Interviewer: What is the target?

Designer: A RING-type domain-containing protein from the stable fly, Stomoxys calcitrans, or possibly just one domain of it. The site is mostly helical, with aromatic and greasy side chains alongside a positively charged patch.

Interviewer: The target's sequence is: MNPTEPYVHWIHCNKCYKLYIKKEASFYLLACKHVICSLCAIELPQSINGPRAYKCPVCSQTTRACVIGNTMPKNIKDLFHPQPYLDGLDNYKIMSFQQEQRKKFFEHMYKLETRRTNLLQGIELAKQKTRQLFQNFEETKAERRQLQYVCQGLRLNKDSCASSTSSGYSSAANDRNLNEL

The starting design, a 64-residue minibinder, is: SKEEEKKEYRELIKPLRKQIKRYEKKVEELKGNKKQKKKYEQYKTAIKILKEHIKETKFYIKLL

Predicted complex (target, then binder):
Amino acid sequence: MNPTEPYVHWIHCNKCYKLYIKKEASFYLLACKHVICSLCAIELPQSINGPRAYKCPVCSQTTRACVIGNTMPKNIKDLFHPQPYLDGLDNYKIMSFQQEQRKKFFEHMYKLETRRTNLLQGIELAKQKTRQLFQNFEETKAERRQLQYVCQGLRLNKDSCASSTSSGYSSAANDRNLNEL
Amino acid sequence: SKEEEKKEYRELIKPLRKQIKRYEKKVEELKGNKKQKKKYEQYKTAIKILKEHIKETKFYIKLL
């Protein structure tokens, strides 16, 4: 299948939603009509004289699989026909299969879009809270500087008063680094 | 390019609309025909499938 053809965008793993068009894994059609990538496929031990069996990770049925690709049998290849719409209803089963696959894919895409929107709203709320906290921090810093100035003035007045009441020696240098604490 | 890809998807909607019109014509021909009620319901379901495909294609275009 050509990767640029629009109809192929619906072919996806029914478990993990990996797209066939990205060519990152092999894909299987299971007899239960689920499409599964090679990473989600659960191959069961081969029995003597038996074909390979798989456990469907979606419906848990033990089933056979066909690799999706150019070597598919014609009846299976027709299920993935890019334009199954014909006069009358001869391809109704193919239309129904493809509709069910697209429905699963777009339901998942809709859930992802809803989740994306919710996350974006959460990011905006977090940004607002961060701006509020920064503003509060700047206000607190301004209050601290004002109080430090007041405290420094009170110490100078106290030292001056002590100096005027004794002929004294002011022994303590103000430690200007009062509070980075 | 993205605009060329969008144009390709928009061109796929035209055949879907034409097919809907053909199926709608069949629905009108079968209306009230109790002998072919099963075909009547299948054509109505096929129209729903085509309309849903158009909605999905339009949604995908918006994501591009």
């Amino acid at each position: 299948m050509n990767p640029t053809e629009p109809y192929v965008h619906w072919i996806h793993c029914n478990k993990c939603y990996k797209l066939y068009i990205k060519k990152e894994a092999s894909f299987y059609l299971l007899a239960c009509k689920h499409v599964i990538c090679s990473l989600c496929a659960i191959e069961l031990p081969q029995s003597i004289n038996g074909p390979r069996a798989y456990k469907c990770p979606v419906c848990s049925q033990t089933t056979r699989a066909c690799v999706i690709g150019n070597t598919m049998p014609k009846n299976i290849k027709d299920l993935f026909h890019p334009q199954p719409y014909l006069d009358g209803l001869d391809n109704y089963k193919i239309m129904s299969f493809q509709q069910e696959q697209r429905k699963k894919f777009f339901e998942h895409m809709y859930k992802l879009e809803t989740r994306r929107t919710n996350l974006l709203q959460g990011i905006e709320l977090a940004k607002q809270k961060t701006r509020q906290l920064f503003q509060n921090f700047e206000e607190t810093k301004a209050e601290r500087r004002q109080l430090q100035y007041v405290c420094q003035g009170l110490r100078l007045n106290k030292d001056s008063c002590a100096s005027s009441t004794s002929s004294g020696y002011s022994s303590a240098a103000n430690d200007r680094n009062l509070n980075e604490l | 390019s993205k605009e060329e890809e969008k144009k390709e998807y928009r061109e796929l909607i035209k055949p879907l609309r034409k097919q809907i019109k053909r199926y709608e014509k069949k629905v009108e021909e079968l209306k009230g025909n109790k002998k072919q009620k099963k075909k009547y319901e299948q054509y109505k379901t096929a129209i729903k499938i085509l309309k849903e495909h158009i909605k999905e294609t339009k949604f995908y275009i918006k994501l591009l």

How do they meet?

Designer: The binder's first helix lies against target P6, Y7, H9 and Y85. Its second runs from target L89 and Y92 past Q99 to R102 and F106. Every structure and binding effect here comes from computation, with no experiment behind it.

Interviewer: The starting design is our incumbent. Is Y23I a neutral mutation for predicted binding?

Designer: No, it's detrimental. Y23, in the first helix, hydrogen-bonds to the backbone of target L86 and G88. Isoleucine has no hydroxyl and only grazes target Y85. Binder Q42 and Y43 also lose their packing on target L89, so the tyrosine may steady this whole region.

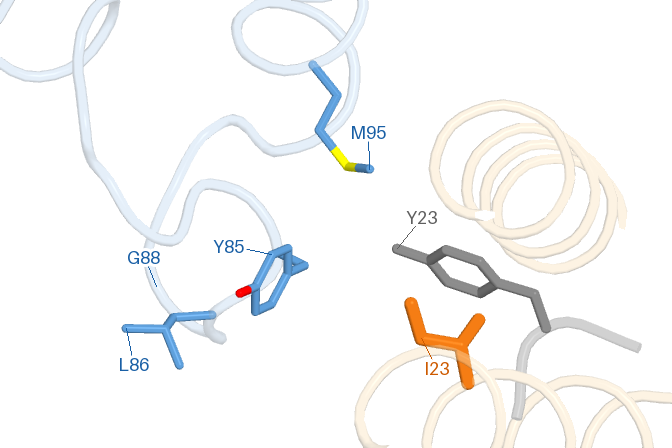
Y23I near target Y85, L86, G88 and M95, with the old side chain gray, the new one orange and target residues blue. In every panel, a dashed line is a polar contact in that particular model; the discussion ignores those that don't recur across predictions.

Interviewer: Is predicted binding better after Q19V/Q42F, or not?

Designer: No, it's worse. In the first helix, valine keeps Q19's packing on target Y85 but cannot make its hydrogen bond to the L86 backbone. In the second, phenylalanine at 42 keeps target Y92 and trades L89 for N91. Binder Y23 changes backbone partners too. Either mutation could be responsible.

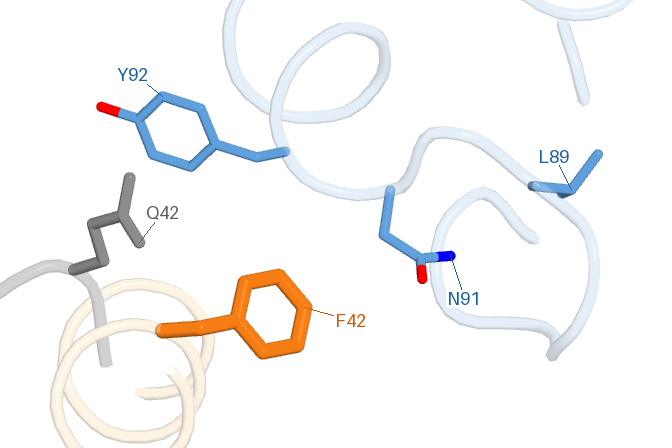
Q42F beside target L89, N91 and Y92.

Interviewer: Would Q42I alone be predicted to bind less well than the incumbent?

Designer: Yes, less well. Glutamine lies against target L89 and Y92, whereas isoleucine finds no stable contact, and binder Y23 loses its backbone hydrogen bonds. A shorter, branched side chain probably fits this surface poorly.

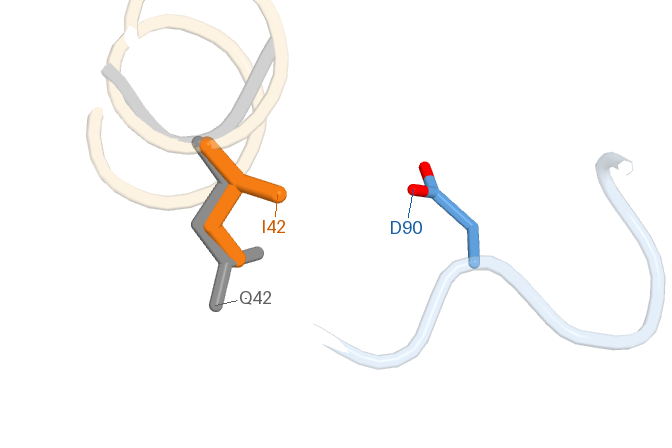
Q42I near target D90, with the old binder overlaid on the new pose.

Interviewer: Is E56L expected to increase affinity?

Designer: No, a decrease is expected. E56, in the second helix, rests on target R102 and F106 and forms a salt bridge with R102. Leucine keeps only F106, and hydrogen bonds elsewhere rearrange. Removing a negative charge beside target R102 and K103 is the likely cost.

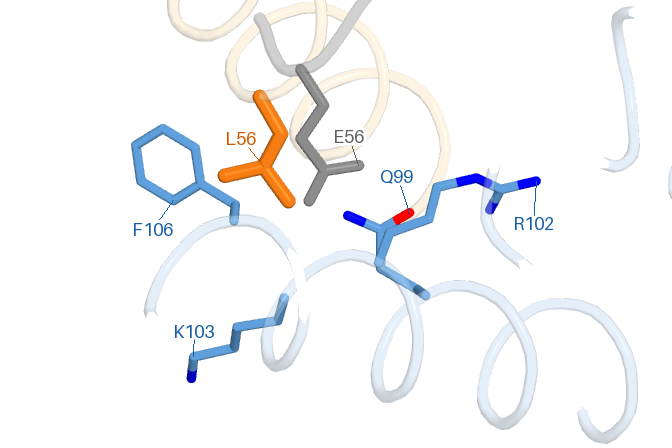
E56L among target Q99, R102, K103 and F106.

Interviewer: Pick the word for the modelled binding of Q42V/Y43W: stronger or weaker?

Designer: Weaker. Both original residues pack on target L89, and both lose it. Valine retains target Y92, while tryptophan also gives up G88 and just brushes Y85. Binder Y23 and H53 lose hydrogen bonds as well. The pair seems to unsettle the fit, though I can't divide the blame.

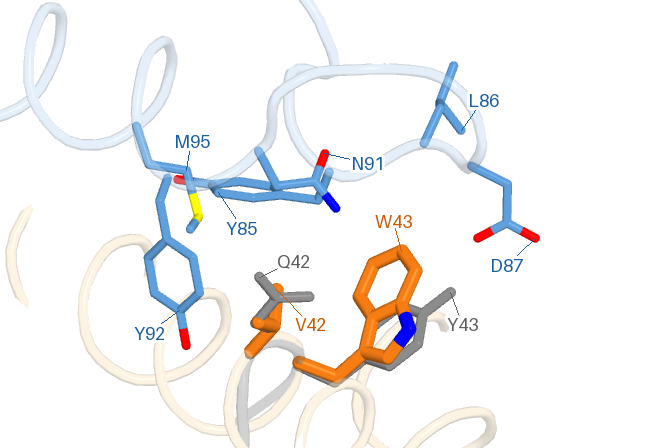
Q42V/Y43W near target Y85, L86, Y92 and M95, with the old binder overlaid on the new pose.

Interviewer: Does I49S leave predicted binding unchanged?

Designer: No, it's strongly detrimental. I49, midway along the second helix, packs on target Q99. Serine hydrogen-bonds to Q99 instead, while binder Y23 loses its backbone bonds and Q42 leaves target L89. A small polar group apparently cannot replace hydrophobic bulk at the center of the interface.

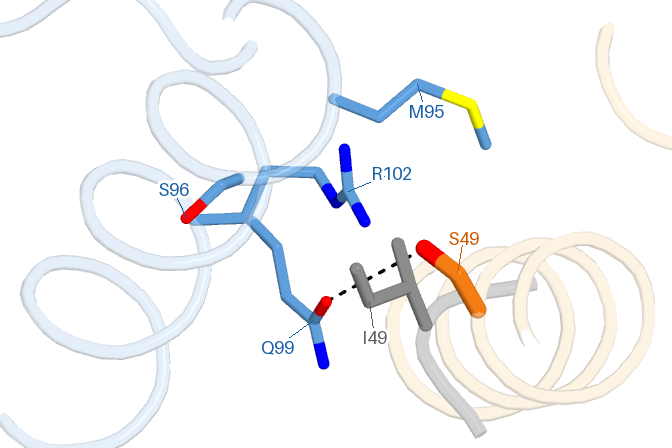
I49S beside target M95, S96, Q99 and R102.

Interviewer: Does E56D bind better in the predictions, or not?

Designer: Not better; about the same. The shorter aspartate keeps target F106 but loses its contact with R102, salt bridge included. Leucine also lost that bridge and fared worse, which suggests that negative charge in this neighborhood matters more than the exact pairing. The incumbent keeps E56.

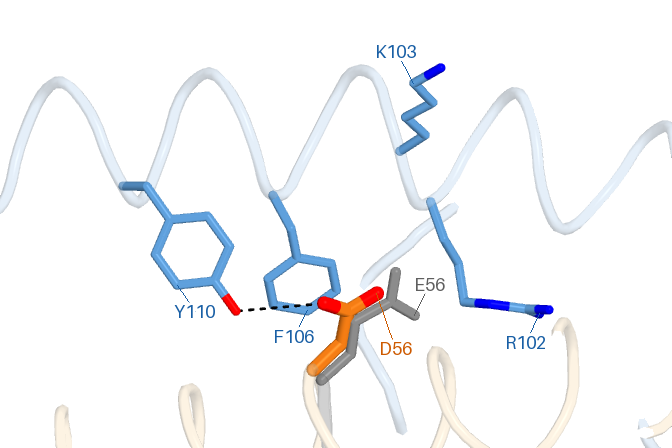
E56D near target R102, K103, F106 and Y110.

Interviewer: Would E56K be expected to bind less well than the incumbent?

Designer: Yes, far less well. The complex no longer settles into a reliable arrangement, so I can't describe new contacts. Putting a positive charge where glutamate paired with target R102 plausibly turns attraction into repulsion.

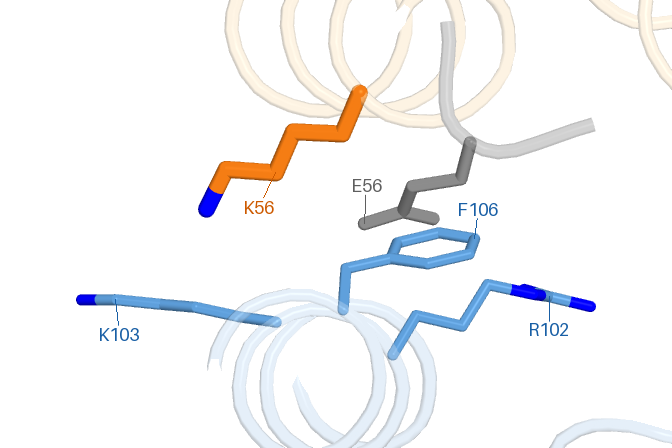
E56K with target R102, K103 and F106.

Interviewer: Is I49Y/E56L expected to raise affinity?

Designer: No, a large decrease is expected. Again the binder's placement is uncertain. E56L alone did less harm, so tyrosine probably adds to the damage, perhaps by crowding the space where isoleucine meets target Q99. That holds only for this pairing, since I49Y doesn't appear alone.

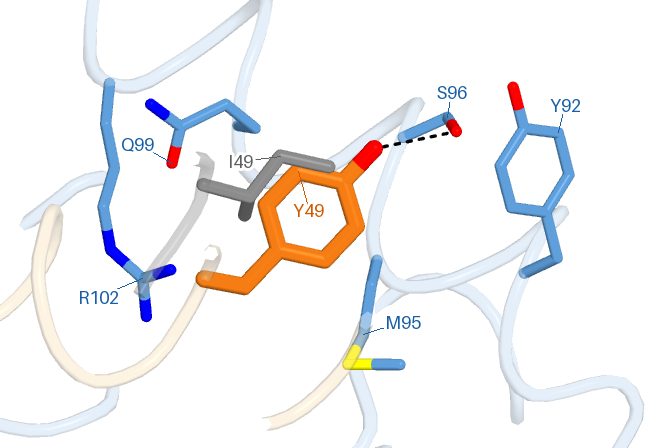
I49Y near target Y92, M95, S96, Q99 and R102.

Interviewer: Stronger or weaker predicted binding for F59L?

Designer: Weaker. F59, late in the second helix, packs on target F106. Leucine makes no lasting contact, and distant binder Y23 loses its backbone bonds. The aromatic ring's reach and broad face seem to matter here.

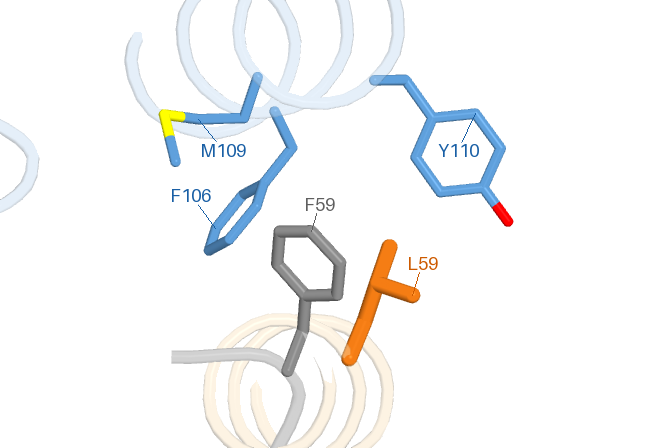
F59L beside target F106, M109 and Y110.

Interviewer: Is E24K neutral as far as computed binding goes?

Designer: No, it's beneficial, and this design becomes the incumbent. Neither glutamate nor lysine at this first-helix position touches the target consistently, so contacts don't explain the gain. The charge reversal might act at longer range or within the binder.

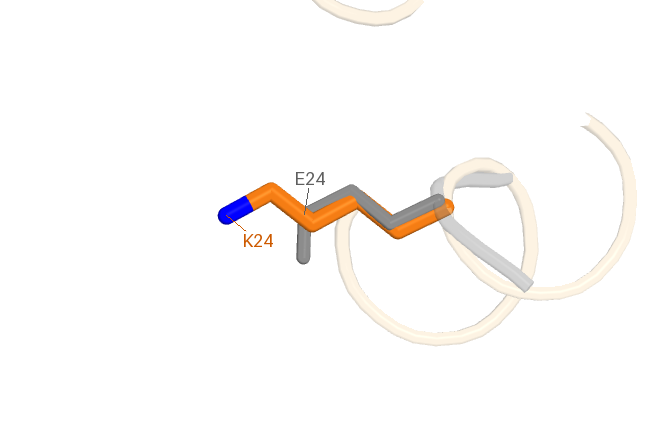
E24K, with no target residue close enough to draw.

Interviewer: On that incumbent, is predicted binding better after Y60M/L63I, or not?

Designer: Better, yes, and both mutations carry forward. Near the binder's C-terminus, methionine packs on target F106 as tyrosine did. L63 packed on target E113, while isoleucine only skims E113 and M109. Flexible methionine might fit more comfortably, but the contacts show no clear gain, and neither mutation can take the credit alone.

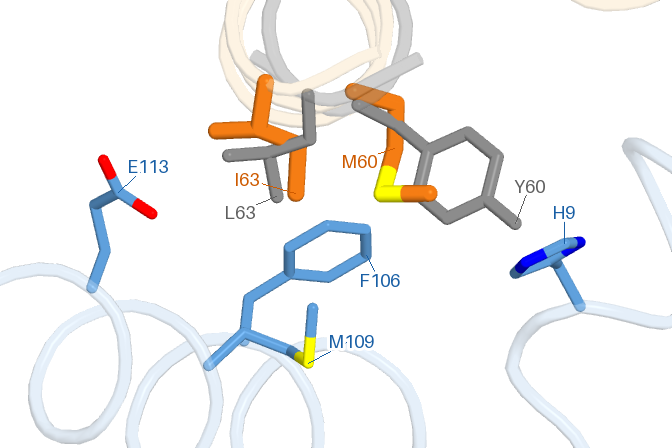
Y60M/L63I near target H9, F106, M109 and E113.

Interviewer: Would Y9L be predicted to bind less well than the incumbent?

Designer: No, about as well. Binder Y9, early in the first helix, packs on target P6 and H9. Leucine keeps only P6, so the histidine contact looks dispensable. The incumbent stays as it is.

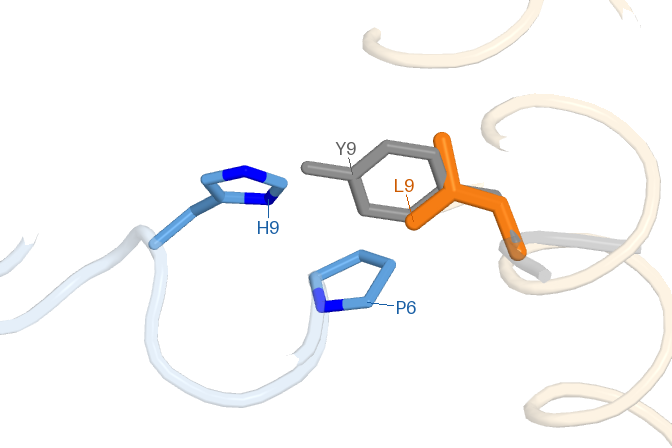
Y9L beside target P6 and H9.

Interviewer: Is H53Q expected to increase affinity?

Designer: Yes, an increase is expected, making this the incumbent. H53, in the second helix, hydrogen-bonds to target Y85 and packs on Y85 and R102. Glutamine keeps only the R102 packing, so the contacts don't account for the improvement. Perhaps a flexible, neutral amide sits more easily beside the arginine than a rigid ring does.

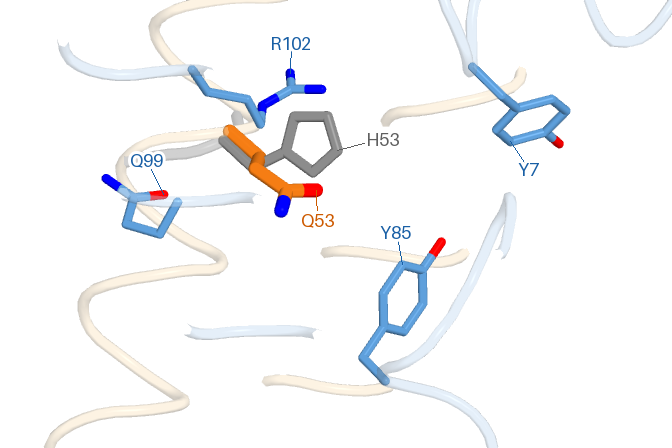
H53Q among target Y7, Y85, Q99 and R102.

Interviewer: Which word fits the modelled binding of Q19W/E56H: stronger or weaker?

Designer: Weaker. Tryptophan packs on target Y85 and L86 but gives up Q19's hydrogen bond, which in the incumbent goes to the Y85 backbone. Histidine touches target R102, K103 and F106 without a salt bridge. Added contacts, here and elsewhere, fail to compensate. Losing the negative charge fits the earlier results at 56, though either mutation may contribute.

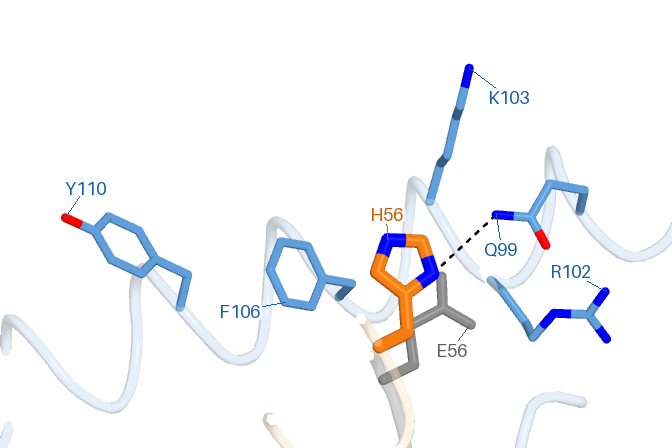
E56H near target Q99, R102, K103, F106 and Y110.

Interviewer: Is I63R a neutral change for predicted binding?

Designer: Yes, neutral. Where isoleucine only skims the target, arginine packs on M109 and forms a salt bridge with E113. At the helix's end, competition from water and the cost of fixing a long side chain may cancel the benefit. The incumbent keeps I63.

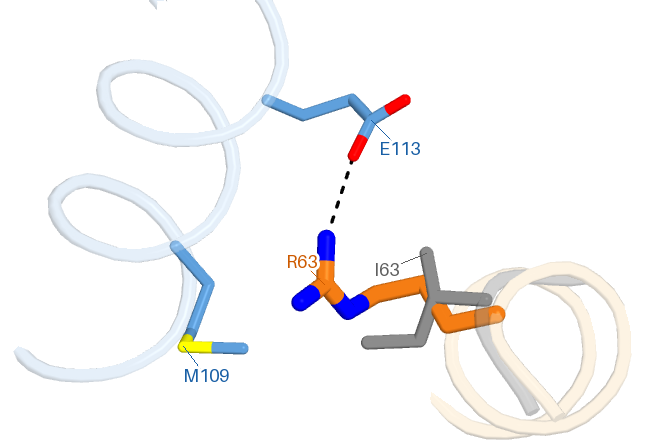
I63R beside target M109 and E113.

Interviewer: Which design comes out best overall?

Designer: The one carrying E24K/H53Q/Y60M/L63I. It is predicted to bind far better than the start, with a confidently modelled interface. Its sequence is: SKEEEKKEYRELIKPLRKQIKRYKKKVEELKGNKKQKKKYEQYKTAIKILKEQIKETKFMIKIL

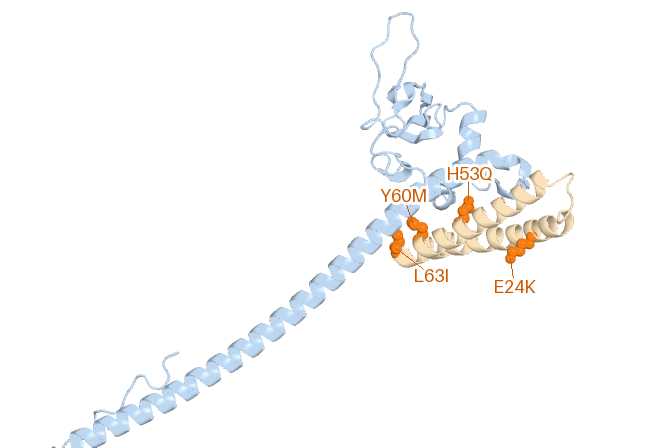
The final complex, with the target pale blue, the binder pale orange and side chains that differ from the start as orange spheres.

Interviewer: So what does this target want from a binder?

Designer: The predictions favor keeping binder Q19 and Y23, which hydrogen-bond to the target backbone around Y85 to G88, and Q42 and Y43 against target L89. They favor a medium-sized hydrophobic residue at 49, against target M95 and Q99. Around target R102 and F106, they favor glutamine at 53, an acidic residue at 56 and an aromatic ring at 59.

Lysine at 24 and the M60/I63 pair are also favored, for less clear reasons, while position 9 tolerates leucine and 63 tolerates arginine. The predictions argue against short, branched replacements at 23 and 42 and against leucine at 56 or 59, and most strongly against serine at 49, a positive charge at 56 and the I49Y/E56L pair.